# Reshaping a nanobody against a BrnT family toxin

The surface this nanobody covers on its target, a bacterial BrnT family toxin, is a patch of strands bordered by loops and helices, where hydrophobic side chains lie beside charged ones. All structures and binding changes here are computed predictions, and none has been checked by measurement.

Target: MVKQHWIDHAIFKWDEAKAESNRRKHGVGFEQAVSAFDDPCALVRYDAAHSQEEDRFHLLGMVGTTLVLLVVFTEQDVIRIISARKATRQEVRYYERHR

Starting nanobody: QVQLVESGGGLVQAGGSLRLSCAASGRIDRRYTVGWFRQAPGKEREIVGAIILAIGRTYYADSVRGRVTISRDYAQNTVYLQMNSLKPEDTAVYYCAALDNSIFGSVRDPDAYDYWGQGTQVTVSS

Computed backbone of the complex, before any changes:
């Protein structure tokens, strides 16, 4: 089941079964991951290796004041969240250095 | 390969407005970030603002916040910098640049940008 969320002017979608699996595996909800896209200091990377059929990206962004997430998403007309997890310690240090 | 050409510069009185254009000859798709930078004589090149095309988010430097807007026309493969309430301190050569996002990089760091335009002069008289 595809679920849409509105935030600012962006539309988000995801597969509900993937969202449940992600929550069990990583402890992160896709609703929570949407908030990382509002982080003005978020960093984005293009994943050329997985962008054959649609463009795939990584976002490294903060939720609230303390939690940094790594979010995998695709973008065509809307942002489709593929997975989300807490950033590793090394990723958090990188984020902090570039904010 | 992406080639960038700025246009829209010129002489304007303080308080006036200008819209700069950054036209791309190659396809600027959603993988890129487009940044606007400026350099005044004797100063280092500094960020004005950027747009991360994949998520539509913009960044603006504090010195211009509230006075500039970055937008894009995907059909014309062009990014715009609208500048309002211009001050003599805004006098500089303005550059557009593209960052291909192959690694996580700061939109504010000119060394992270892979492609650069030749620049367009903006002069604000008092």
């Amino acid at each position: 089941m595809v679920k849409q969320h509105w935030i600012d002017h962006a539309i988000f979608k995801w597969d509900e079964a993937k969202a449940e699996s992600n929550r069990r595996k990583h402890g992160v909800g896709f609703e929570q991951a949407v908030s990382a896209f509002d982080d003005p200091c978020a960093l984005v990377r293009y994943d050329a290796a997985h962008s054959q059929e649609e463009d795939r990206f990584h976002l490294l962004g903060m939720v609230g004041t303390t939690l940094v997430l790594l979010v995998v998403f695709t973008e065509q007309d809307v942002i489709r969240i593929i997975s989300a997890r807490k950033a590793t310690r090394q990723e958090v240090r990188y984020y902090e250095r570039h904010r | 390969q992406v080639q960038l050409v700025e246009s829209g510069g010129g002489l304007v009185q303080a308080g006036g407005s200008l819209r700069l254009s950054c036209a791309a000859s190659g396809r600027i798709d959603r993988r890129y970030t487009v940044g606007w930078f400026r350099q005044a004589p004797g100063k280092e090149r500094e960020i004005v603002g950027a747009i991360i095309l994949a998520i539509g988010r913009t960044y603006y430097a504090d010195s211009v916040r509230g006075r500039v807007t970055i937008s894009r026309d995907y059909a014309q493969n062009t990014v715009y910098l609208q500048m309002n309430s211009l001050k003599p301190e805004d006098t500089a050569v303005y550059y557009c640049a593209a960052l291909d996002n192959s690694i996580f990089g700061s939109v504010r760091d000119p060394d992270a940008y892979d492609y650069w335009g030749q620049g367009t002069q903006v002069t604000v008289s008092s």

Numbering runs sequentially along each chain and follows no antibody scheme. Every swap is in the binder, mostly described by its loop (CDR1, CDR2 or CDR3). Each mutant is compared with the template, the best design so far.

## 1. R30Y and S102L

Problem: Do R30Y and S102L compromise predicted binding relative to the template?

Solution: Yes, severely. In CDR1, R30 forms a salt bridge with target E75. Tyrosine still touches E75 and keeps a hydrogen bond to the target's Q76 backbone, but lacks the charge, a plausible cause of the loss. CDR3 position 102 only grazes the target with either side chain.

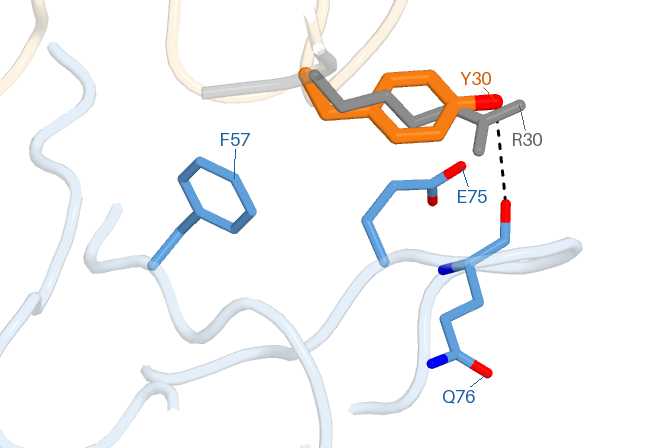
R30Y beside target F57, E75 and Q76, with the old side chain gray, the new one orange and target residues blue. Only one of the repeated predictions is pictured each time, with dashes for its possible hydrogen bonds; the text follows the consensus of the predictions, so the two can differ.

## 2. R30L, R31P and F104I

Problem: Would I regret ordering R30L, R31P and F104I, binding-wise?

Solution: Probably; predicted binding gets much worse. The mutant cannot be placed reliably. It gives up R30's charge, the CDR1 arginine that rests on target Y46 and F57, and CDR3's F104 ring, which nestles among target L43, V44, L59, L60 and Y94. Any of these losses could be responsible.

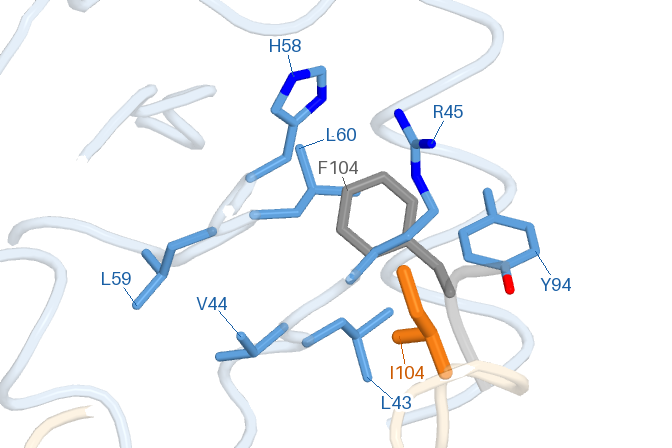
F104I among target L43, V44, L59, L60 and Y94.

## 3. I55E and I103Y

Problem: What would you expect I55E and I103Y to do to binding strength?

Solution: Weaken it greatly, by prediction. No dependable pose emerges. In the template, CDR2's I55 lies against target F37, F73 and I79, hydrophobic surroundings that probably reject a carboxylate. CDR3's I103 makes little contact, and its swap's contribution is unknown.

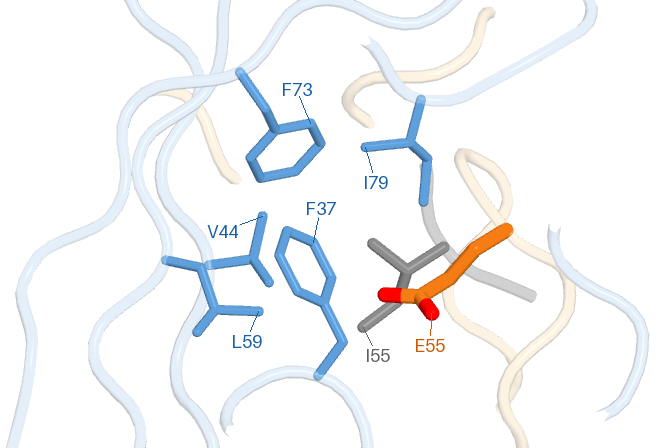
I55E, laid onto the template's pose, near target F37, F73 and I79.

## 4. R57V and S102R

Problem: Is the mutant with R57V and S102R a gain or a loss for binding?

Solution: A large predicted loss. Its placement is uncertain. CDR2's R57 only brushes target F37, D39 and P40, as CDR3's S102 does target R45, so contacts explain little. Removing a positive charge near an aspartate and adding one near an arginine might both hurt.

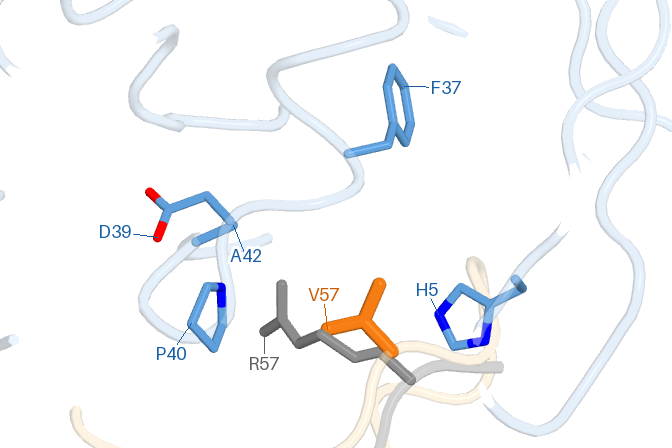
R57V near target F37, D39 and P40.

## 5. A54V and N101D

Problem: What is the predicted effect of A54V and N101D on binding?

Solution: Negative. In CDR2, valine extends alanine's contact with target F57 to F73 and E75. In CDR3, aspartate keeps N101's backbone hydrogen bond with target Y46 but stops resting on R45. That lost contact may outweigh the added ones.

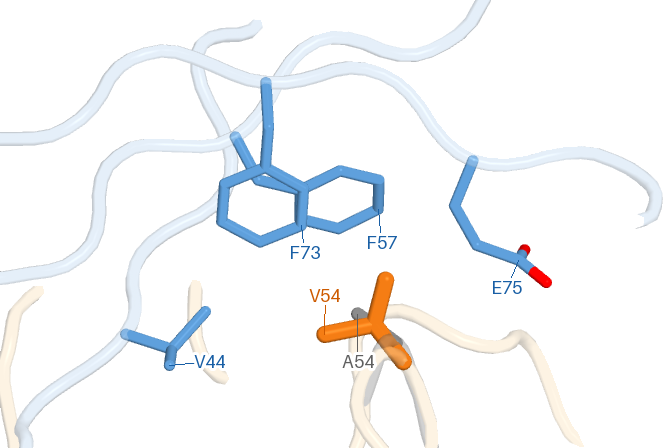
A54V beside target F57, F73 and E75.

## 6. A54L and R57W

Problem: A54L and R57W would impair recognition of the target. True?

Solution: True; predicted recognition suffers badly. Leucine reaches beyond target F57 to Y46 and D55, while tryptophan spreads over target W6, I7, F37, F73, E75 and I79. The binder shifts, however, separating its R30 from target E75 and its I55 from target F37. The extra CDR2 bulk seems to displace useful contacts.

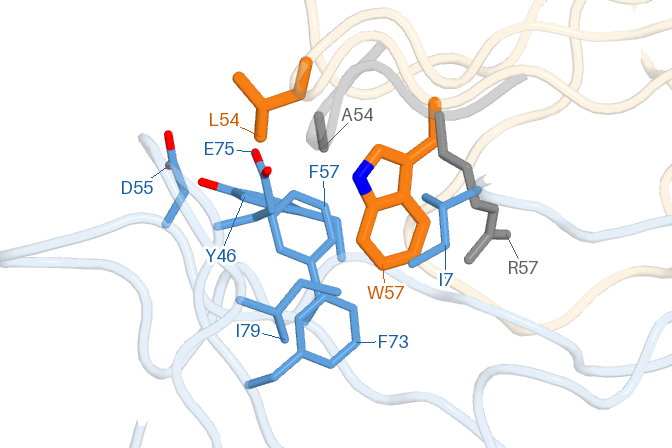
R57W and A54L near target I7, Y46, F57 and F73, with the old binder laid onto the new pose.

## 7. I55N and R57K

Problem: Do I55N and R57K compromise predicted binding?

Solution: Yes, heavily. The mutant finds no convincing position. Lysine preserves the charge at binder position 57, whereas asparagine puts a polar amide where I55 meets target F37, F73 and I79. That makes I55N the likelier culprit, though it is not tested alone.

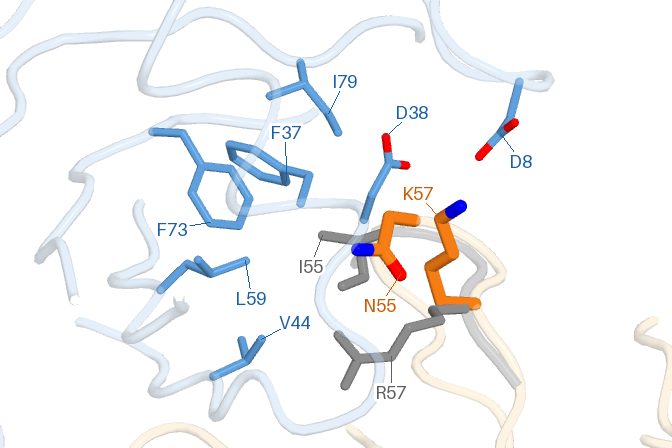
I55N and R57K, laid onto the template's pose, near target F37, D38, F73 and I79.

## 8. A54V and G56N

Problem: Would I regret ordering A54V and G56N?

Solution: No, predicted binding improves. Valine again adds target F73 and E75 to its F57 contact. CDR2's G56 has no stable partner, but asparagine hydrogen-bonds to the backbone of H9 in a target loop. Binder R57 also bonds to the target's D38 backbone. Since A54V appears in mutant 5 too, the opposite outcomes trace to its companion swaps. This mutant becomes the template.

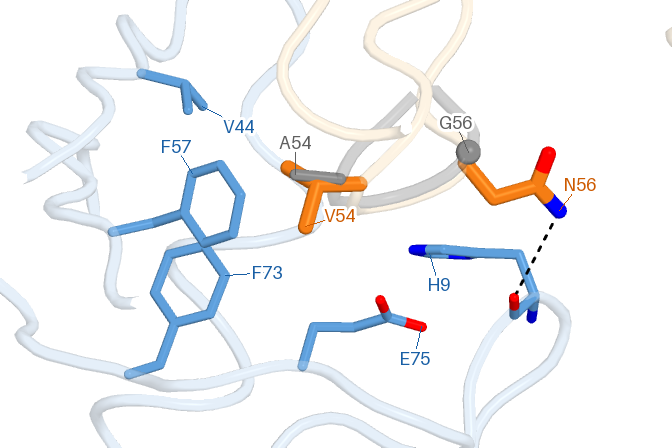
A54V and G56N beside target H9, F57, F73 and E75.

## 9. N56V, N101Q and F104W

Problem: What should N56V, N101Q and F104W do to binding?

Solution: The prediction is a sharp weakening. Glutamine keeps the backbone bond with target Y46 and adds one to V44. Tryptophan retains F104's partners and also touches target L59 and L70. Valine, however, loses the bond to target H9. That loss or crowding in CDR3 could explain why added contacts bring no benefit.

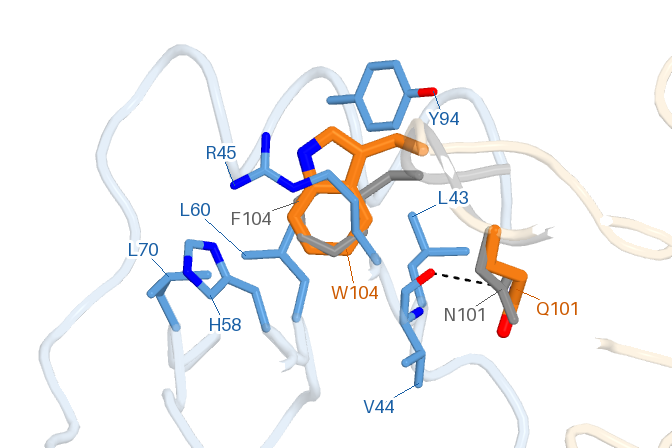
F104W and N101Q near target V44, R45, L60, L70 and Y94.

## 10. R30K and S106N

Problem: Do R30K and S106N amount to a gain or a loss?

Solution: A predicted gain. In this template, R30 pairs with both target D55 and E75; lysine concentrates on E75 and bonds to the Q76 backbone. In CDR3, asparagine stays against target H98 but loses serine's bond to its backbone. Binder I55 gains contact with target V44. The contacts do not show which swap helps, and both enter the template.

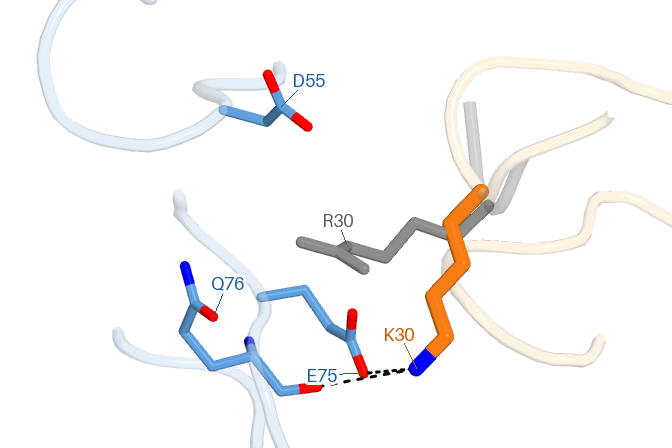
R30K beside target D55, E75 and Q76.

## 11. R31S and I55R

Problem: Briefly, how are R31S and I55R predicted to affect binding?

Solution: Very negatively. No trustworthy pose results. Serine is probably too short to replace R31 against target Y46 and F57, and arginine brings charge to where I55 meets the hydrophobic target residues F37, V44 and F73.

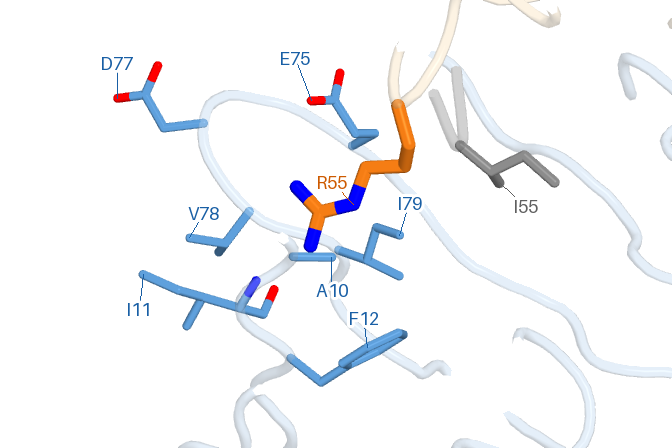
I55R, laid onto the template's pose, near target A10, F12, E75 and I79.

## 12. V54S and D100Q

Problem: V54S and D100Q would impair recognition. True?

Solution: True, and the predicted damage is large. Serine keeps target F57 but loses F73 and E75, suggesting that valine fills this space better. CDR3 position 100 loses its faint touch on target Y46. Binder R57 trades a bond to the target's D39 backbone for a salt bridge with D8.

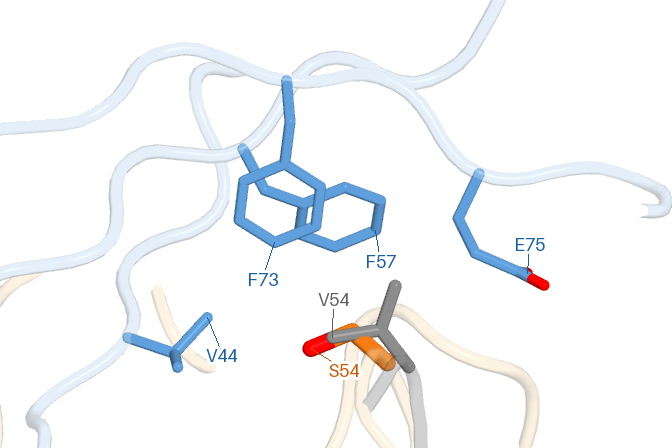
V54S beside target F57, F73 and E75.

## 13. R31K, I55F and D100S

Problem: Do R31K, I55F and D100S compromise predicted binding?

Solution: Yes, they do. Lysine preserves the contacts with target Y46 and F57, while serine loses the marginal one with Y46. Phenylalanine keeps target F37 and V44 but exchanges F73 for L59 and I79. Unlike the mutants with polar residues at binder position 55, this one retains a defined pose, so the ring may be tolerated yet fit imperfectly.

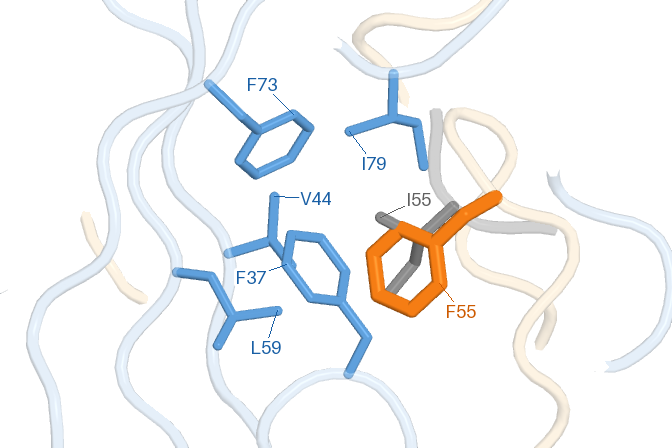
I55F among target F37, V44, L59, F73 and I79.

## 14. R57K, N106S and R108Y

Problem: Are R57K, N106S and R108Y swaps I would regret ordering?

Solution: No, binding is predicted to improve. Lysine replaces R57's bonds to the target's F37 and D39 backbone with a salt bridge to D38 and contact with H9. Binder I55 and N56 both bond to the H9 backbone. In CDR3, the restored serine only skims target H98, and tyrosine exchanges R108's bonds to the target's H98 and R99 backbone for one to P40. A firmer hold around H9 and D38 may explain the gain, but no swap is isolated. All three pass into the template.

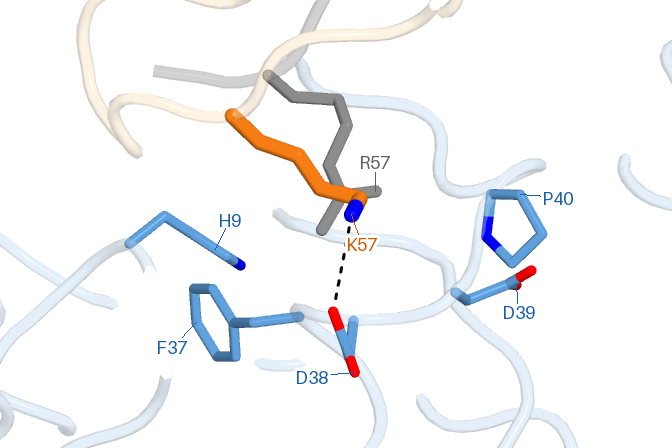
R57K beside target H9, F37, D38 and D39.

## 15. S102G and S106G

Problem: What would you expect from S102G and S106G?

Solution: Much weaker binding, as computed. Both positions make only glancing contact before and after, 102 near target R45 and 106 near L43 and H98. Elsewhere, binder N56 and K57 leave target H9, and binder Y108 moves from P40 to H98. Two glycines may loosen CDR3 and unsettle the wider interface.

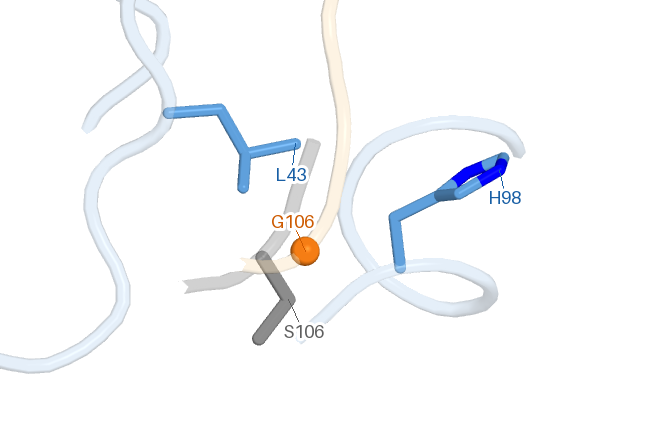
S106G near target L43 and H98.

## 16. K30D and G105L

Problem: Is the mutant with K30D and G105L a gain or a loss?

Solution: A loss, by prediction. Aspartate replaces the salt bridge to target E75 with two neighbouring negative charges, which probably repel. In CDR3, leucine hardly engages target L43, just like the glycine it replaces.

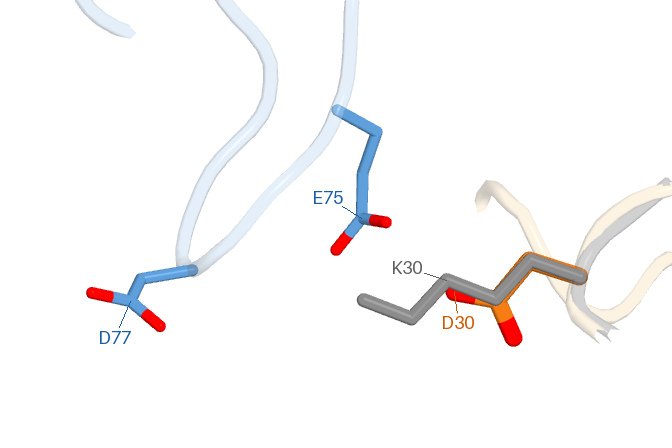
K30D near target E75 and D77.

## 17. K30R and K57L

Problem: In short, what is the predicted effect of K30R and K57L?

Solution: Strongly negative. Arginine keeps the salt bridge to target E75 and adds one to D55. Leucine loses the D38 salt bridge and H9 contact, and binder Y108 releases target P40. Earlier templates accommodate R30, so K57L is the likelier cause.

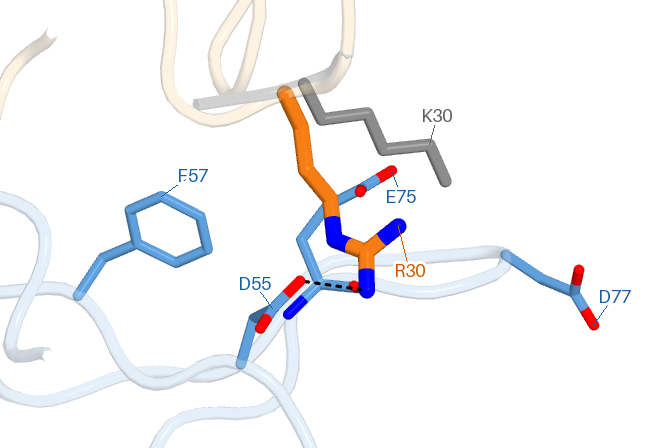
K30R beside target D55, F57 and E75.

## What this target wants

Mutant 14 is the best design overall. It carries R30K, A54V, G56N, R57K and R108Y, has a confidently modelled interface, and is predicted to bind far better than the starting nanobody.

Final nanobody: QVQLVESGGGLVQAGGSLRLSCAASGRIDKRYTVGWFRQAPGKEREIVGAIILVINKTYYADSVRGRVTISRDYAQNTVYLQMNSLKPEDTAVYYCAALDNSIFGSVYDPDAYDYWGQGTQVTVSS

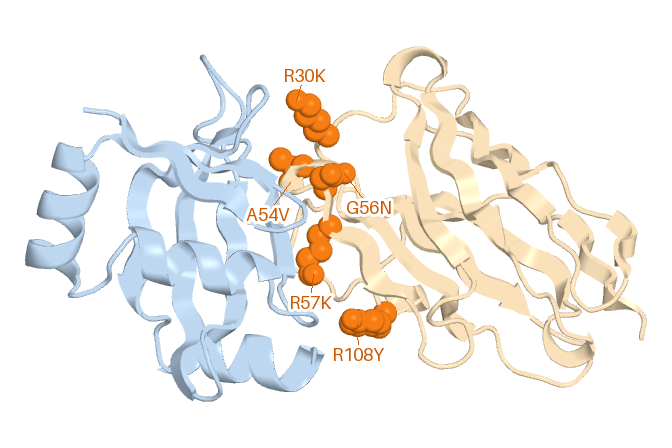
The final complex, with the target pale blue, the binder pale orange and side chains that differ from the start as orange spheres.

The predictions favor hydrophobic side chains of the right size on the target's strands. Binder F104 fills the site around target L43, V44, L60 and Y94, binder I55 meets target F37, F73 and I79, and binder V54 covers target F57 and F73. Binder R31 lies across target Y46 and F57, while binder N101 pairs its backbone with that of Y46.

Around these contacts, the predictions favor positive charges at binder positions 30 and 57, facing target E75 and D38, with lysine at both in the best design. Binder N56 and Y108 supply hydrogen bonds to the target backbone at H9 and P40.

Because the swaps come in groups, the cautions are inferences. The predictions argue against polar or charged residues at binder position 55, losing the positive charge at 30 or 57, enlarging 54 and 57 together, and replacing both CDR3 serines at 102 and 106 with glycine.